The starting design was an 89-residue minibinder that rested its second and third helices against peptidyl-tRNA hydrolase from Bdelloidea.

The target sequence: MSTNDSKSASSLIDTSPIVQYILLRGDLKKSKSYNDGALIAQACHACSAILFKTLDDVYTVNYLNDTANMHKIILNVPTEDELIQAHKTLTEGDIQHYLWLEKPENIKTCIAVKPYVKSDVENYFKQYKLYR

The starting binder: GEFDPDDPELKREIKFLVRALEKELKKKGLTPNQRNLIQMMIYYLKSPPNPNYKHVLKKGMKKAFGFDADDDSEEDWEELLEFLRRRAQ

Predicted starting complex, target first:
Amino acid sequence: MSTNDSKSASSLIDTSPIVQYILLRGDLKKSKSYNDGALIAQACHACSAILFKTLDDVYTVNYLNDTANMHKIILNVPTEDELIQAHKTLTEGDIQHYLWLEKPENIKTCIAVKPYVKSDVENYFKQYKLYR
Amino acid sequence: GEFDPDDPELKREIKFLVRALEKELKKKGLTPNQRNLIQMMIYYLKSPPNPNYKHVLKKGMKKAFGFDADDDSEEDWEELLEFLRRRAQ
């Protein structure tokens, strides 16, 4: 007889939780066009895009099915150039992510990373401070 | 097709997949990544079934074992089942 395990998807991994990293440009705060709501929308855009694009990935589906443990880590990337460099580094490392291009301004505002085991990917993100 | 989550054939298939993957966890030589992928596939299969499960499993099996499957092929699904069946013996 098979029953559903009551443990969360994150608890199945010995050493580290499943998390979603988000890189948000810190310099947008200085723009009068980007109040708090607009900044939050950038993260929401990028997150929606990567989660939809990776719906066939077992980490994404398990992460989405476990709403009690949908941990996100939101980090500050100071400039657009640094965000573009982060995009290149993640692409070279085969770390699945989505770089959000905001229209009509045509600026890159945010990267949302696919859900991963934190310890598997955290070295890509140690240089960034928490978004404040 | 129409997806019936209560289909007895589906339930038997999922039970087989879970058992086969649990046997894989007991084998020696698994990398941490393989162990995590197998555990995630088992957790997924124990969740309420959804119509995308074959596609998710094919992708997970490719990542964990190098299983070479065409995402849209029913023949490859039967090959996946046979792959796991042989390994469970």

Every structure and effect described here came from prediction rather than measurement, and real binding may differ.

The binder's helix 2 lay on a largely hydrophobic surface. At its middle, M40 reached among the target's A9, I13, I18, V58, Y59 and N62. Around it, binder N36 touched target I13, binder L37 leaned on target Y59, binder Y43 lay near the target's N-terminus, and binder Y44 covered target V58 and V61. Helix 3 met a more charged area, with its H55, V56 and K59 gathered around target D56 and its K63 forming a salt bridge with target D57.

Each step edited the best design so far, which we will call the template, and was compared with it.

## Step 1: N33K

The edit N33K, in helix 2, was predicted to leave binding about the same. The asparagine had only grazed target Y59, and the lysine found no steady partner, so little was lost or gained. The starting design remained the template.

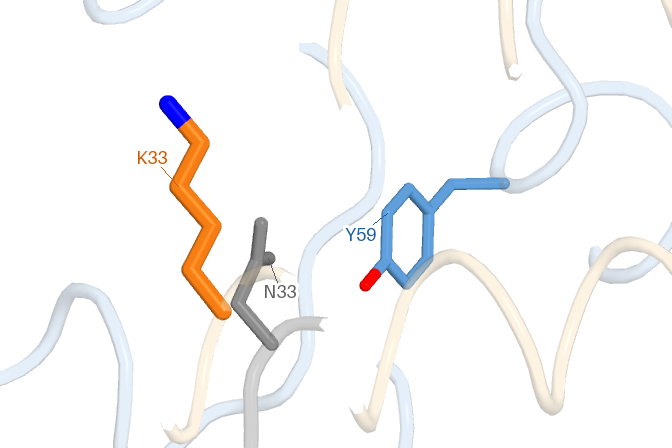
N33K near target Y59, with the old side chain in gray, the new one in orange and the target in blue. Each close-up shows one of several predicted models, with close polar atoms joined by dashes; some don't hold up in repeat predictions, and the text doesn't count them.

## Step 2: Y44W and K59R

Together, Y44W and K59R were predicted to impair binding severely. Binder Y44 had covered target V58 and V61, while K59 in helix 3 lay against target D56. The variant could not be placed reliably, so we have no new contacts to inspect. Both edits kept the chemical class but added bulk, and either may have fitted poorly.

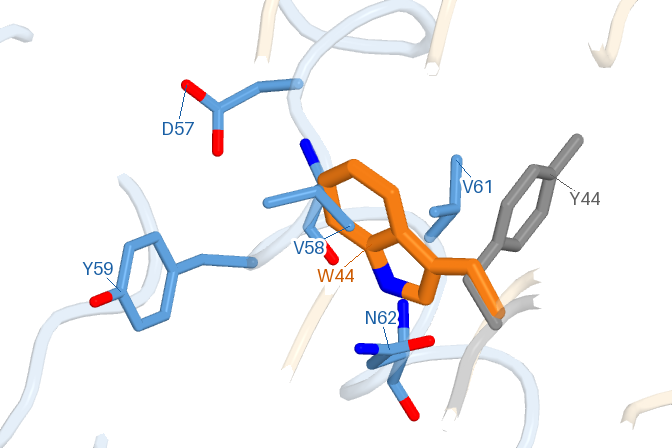
Y44W laid onto the template's pose, near target V58, V61 and N62.

## Step 3: Y43E and Y44W

Pairing Y43E with Y44W was expected to reduce affinity sharply, and left the binder's position uncertain. Glutamate put a charge where a ring had touched target S8, A9, L12 and N62. Tryptophan had now appeared in two poor variants, which suggested crowding at the target's valines, although it was never tried alone.

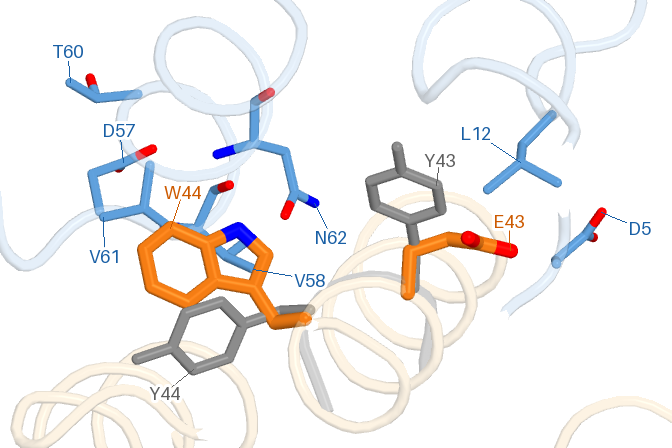
Y43E and Y44W laid onto the template's pose, with target L12, V58, V61 and N62.

## Step 4: N33K and Y44F

The combination of N33K and Y44F was predicted to improve binding, and it became the template. Binder F44 kept the contacts with target V58 and V61, and K33 now reached target D120. Along helix 2, N36 gained target V117, M41 gained target V58, and L37 formed a backbone hydrogen bond to target Y59. In helix 3, V56 lost target V61 and K63 lost its salt bridge.

Since N33K alone had changed little, Y44F was the likelier cause, perhaps because a ring without a hydroxyl suited the nonpolar valines better. The lysine's new contact left room for a joint effect.

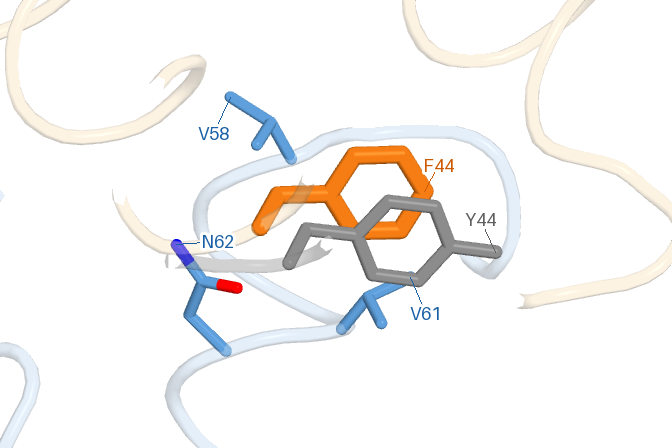
Y44F beside target V58, V61 and N62.

## Step 5: L37P and Q39L

Next came L37P and Q39L, both in helix 2, which were expected to reduce affinity greatly. Binder L39 settled against target I13, which the glutamine had only brushed. But P37 lost the backbone hydrogen bond to target Y59 and nearly all contact with it. Binder K33 and M41 also lost their partners, while K63 traded a hydrogen bond to target Q96 for its old salt bridge. Proline may have distorted the helix, though the two edits were not separated.

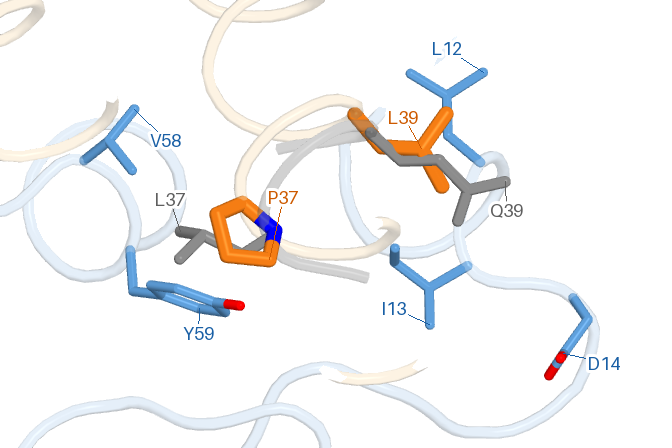
L37P and Q39L with target L12, I13, D14, V58 and Y59.

## Step 6: Y43N

On its own, Y43N was predicted to impair binding badly. In the template, the tyrosine lay against target S8, A9, L12 and N62 and hydrogen-bonded to the backbone of target K7 and A9. Asparagine kept only a faint touch on N62, and binder K33, N36 and M40 lost contacts too. The short amide apparently could not span the surface that the ring had covered.

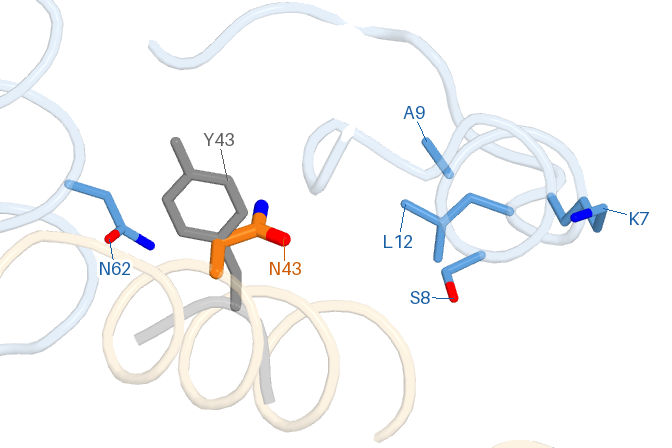
Y43N among target K7, S8, A9, L12 and N62.

## Step 7: F44I

With F44I, affinity was expected to be much reduced. The phenylalanine had rested on target V58 and V61, and with isoleucine no dependable arrangement emerged. Hydrophobicity alone therefore seemed insufficient. A shorter side chain, branched near the backbone, probably could not replace the flat face of a ring.

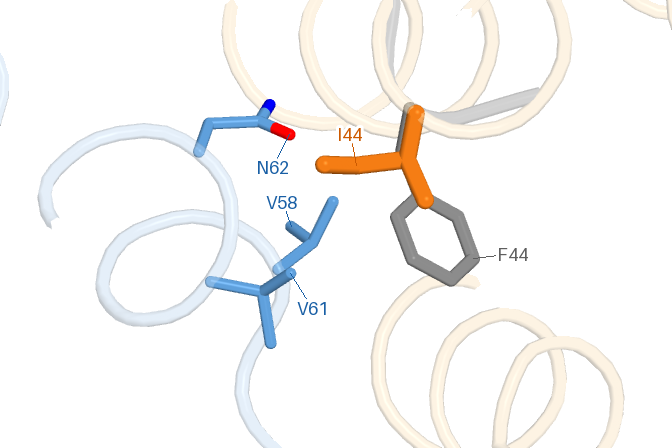
F44I laid onto the template's pose, beside target V58, V61 and N62.

## Step 8: K59L

In helix 3, K59L was predicted to impair binding heavily. The template's lysine lay along target D56 and formed a salt bridge with it. The variant had no trustworthy placement, but leucine cannot pair with a carboxylate, so the missing charge was a plausible cause.

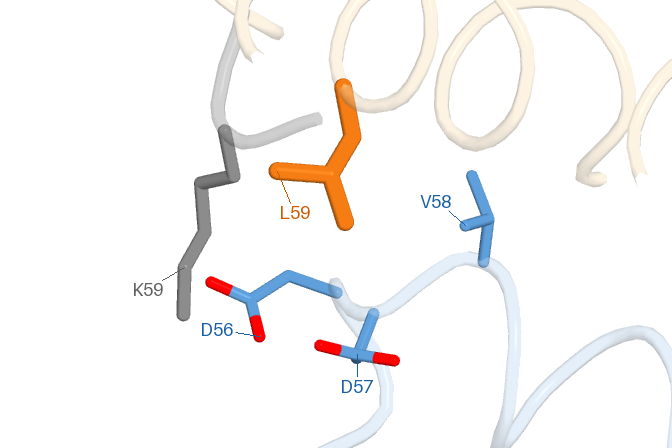
K59L near target D56, D57 and V58.

## Step 9: K33N and V56Q

Making the reversal K33N alongside V56Q was expected to reduce affinity steeply. Binder K33 had touched target D120, and binder V56 had nestled against target D56 and V58. Where their replacements sat could not be established. Position 33 had mattered little in step 1, so suspicion fell on the longer, polar glutamine, though that earlier comparison used a different template.

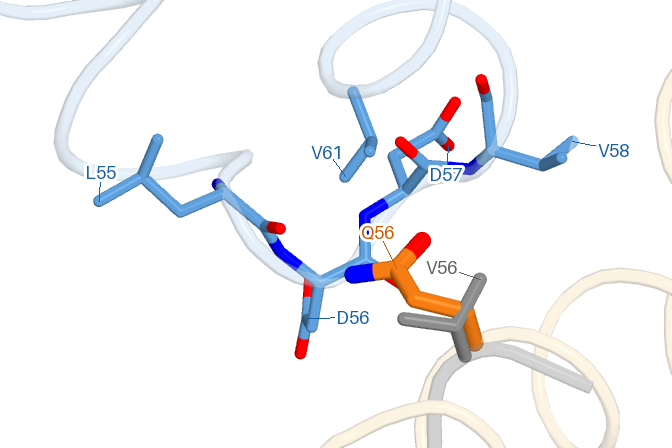
V56Q laid onto the template's pose, near target D56, V58 and V61.

## Step 10: Y43S and K63H

Y43S with K63H was predicted to impair binding severely, and no convincing complex formed. Serine removed the ring that lay against target S8, A9 and L12, while histidine replaced a lysine hydrogen-bonded to target Q96. Losing the tyrosine could have been enough, as step 6 suggested, but the histidine's share was unknown.

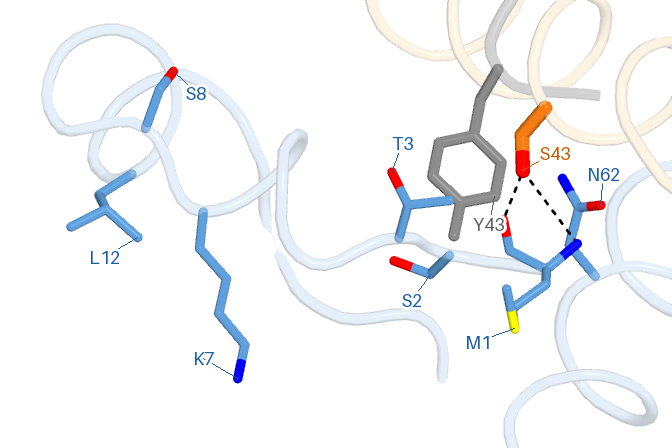
Y43S with target K7, S8, L12 and N62.

## Step 11: M40A

M40A, in the middle of helix 2, was expected to enhance affinity, and it joined N33K and Y44F in the template. Alanine gave up the methionine's contacts with target A9, I13 and I18, but still touched target V58 and Y59 and kept the backbone hydrogen bond to target N62. Binder K63 regained its salt bridge with target D57, while also approaching the like charge of target K114.

Why would a smaller side chain help? The contacts did not settle that, but alanine favors a helix and has no flexible chain to immobilize, and it may have let the binder sit more comfortably.

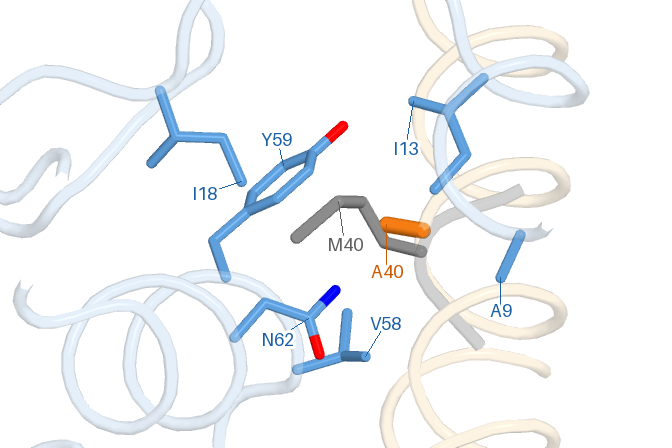
M40A among target A9, I13, I18, V58, Y59 and N62.

## Step 12: S47M and N52H

Two edits in the loop between the helices, S47M and N52H, were predicted to impair binding. Position 47 had no lasting contact before or after, and the histidine lost only the asparagine's glancing touch on target D56. The contacts did not explain this result, although a change in the loop's preferred shape was possible.

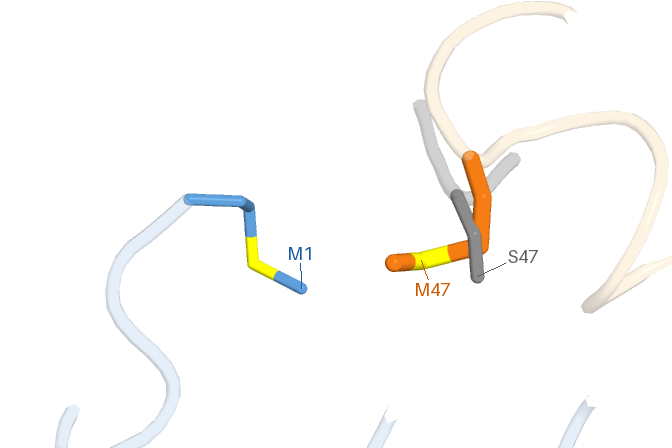
S47M with target M1.

## Step 13: Q39I and A40E

Back in helix 2, Q39I and A40E were expected to reduce affinity drastically, leaving no reliable placement. In this template, binder Q39 touched target I13 and hydrogen-bonded to the backbone of target D14, a bond that isoleucine's side chain cannot make. Glutamate, meanwhile, brought a charge to where alanine had met target V58 and Y59. Either change could have been costly.

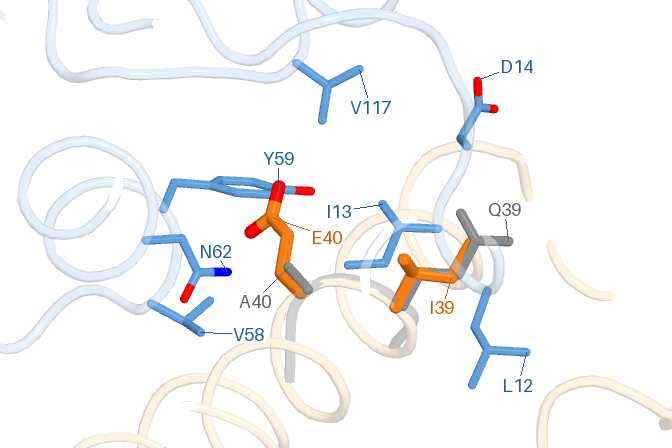
Q39I and A40E laid onto the template's pose, near target I13, D14, V58 and Y59.

## Step 14: N36L and F44V

When N36L was combined with F44V, binding was predicted to be greatly impaired. Binder N36 had touched target V117 and hydrogen-bonded to target D120, while F44 covered target V58 and V61. The new contacts were too uncertain to read. Valine probably shared isoleucine's shortcomings at position 44, and leucine lacked the amide for the bond to D120.

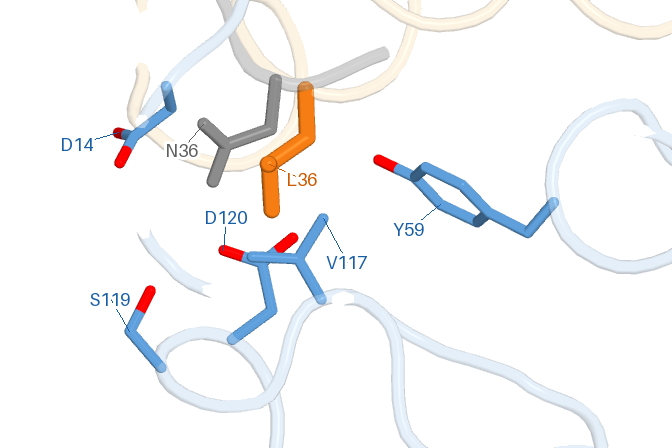
N36L laid onto the template's pose, near target Y59, V117 and D120.

## Step 15: L37V

The single edit L37V was expected to reduce affinity. Valine preserved the backbone hydrogen bond to target Y59 but no longer nestled against that residue, and binder K63 lost its bond to target Q96. Leucine's extra reach seemed to matter, consistent with the loss of the same packing under proline.

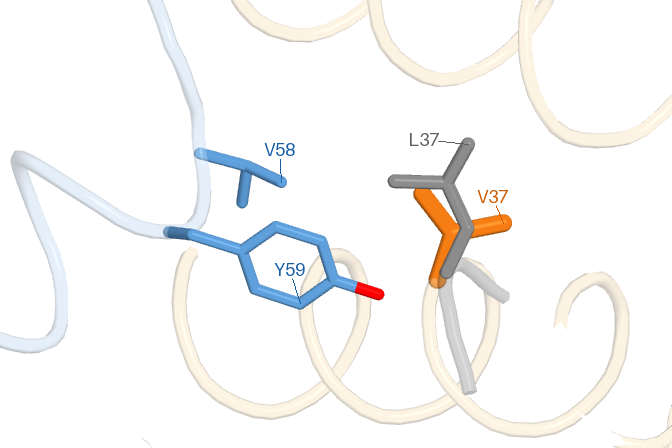
L37V beside target V58 and Y59.

## Step 16: K63N

K63N was predicted to leave binding essentially unchanged, and the template kept its lysine. Asparagine gave up the salt bridge with target D57 and the hydrogen bond to target Q96, and merely brushed D57. It also removed a positive charge near target K114, so lost attraction and relieved repulsion may have roughly cancelled.

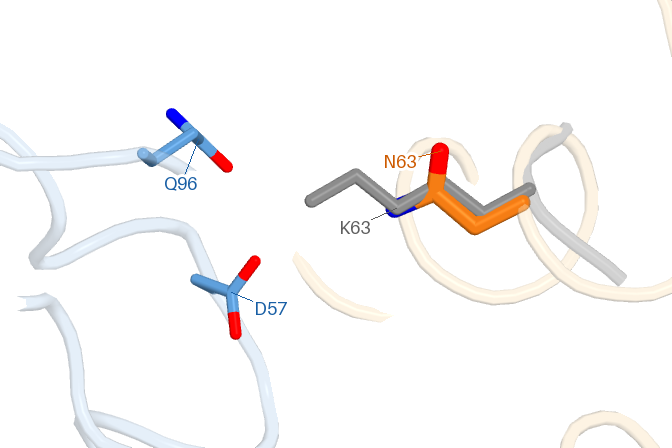
K63N with target D57 and Q96.

## Step 17: N36V

N36V was expected to reduce affinity by a wide margin. Valine leaned on target Y59, abandoning the asparagine's contact with target V117 and its hydrogen bond to target D120. Binder K33, Q39 and K63 also lost contacts, with target D120, I13 and Q96 respectively. The asparagine's polar link may have helped hold the helix in position.

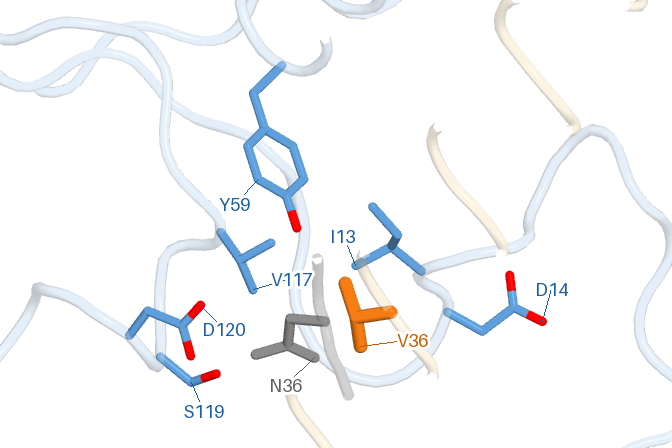
N36V among target I13, Y59, V117 and D120.

## The resulting design

The best design of the series was the template from step 11, carrying N33K, M40A and Y44F. Together, these edits were predicted to improve binding greatly over the start, and the modelled interface was a confident one.

Its sequence: GEFDPDDPELKREIKFLVRALEKELKKKGLTPKQRNLIQAMIYFLKSPPNPNYKHVLKKGMKKAFGFDADDDSEEDWEELLEFLRRRAQ

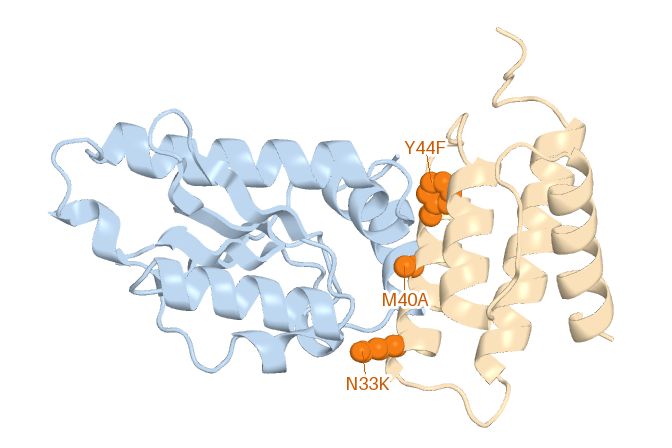
The whole final complex, with the target in pale blue, the binder in pale orange and the side chains that differ from the start as orange spheres.

So what did this target want from a binder? Along helix 2, the predictions favored nonpolar side chains of particular sizes: phenylalanine at 44 over target V58 and V61, alanine at 40 against target V58 and Y59, and leucine at 37 reaching target Y59. On either side, they favored tyrosine at 43 by target A9 and N62, and asparagine at 36 bonding to target D120. In helix 3, they favored lysine at 59 paired with target D56. Binder Q39, M41, H55 and V56 also made contacts but were never tested alone, while positions 33 and 63 each tolerated lysine or asparagine in a single-edit comparison.

The predictions argued against valine at 36 or 37, isoleucine at 44, a short polar side chain at 43 and leucine in place of the charge at 59. With less certainty, because these edits came in pairs, they also disfavored tryptophan or valine at 44, proline at 37, glutamate at 40 and glutamine at 56.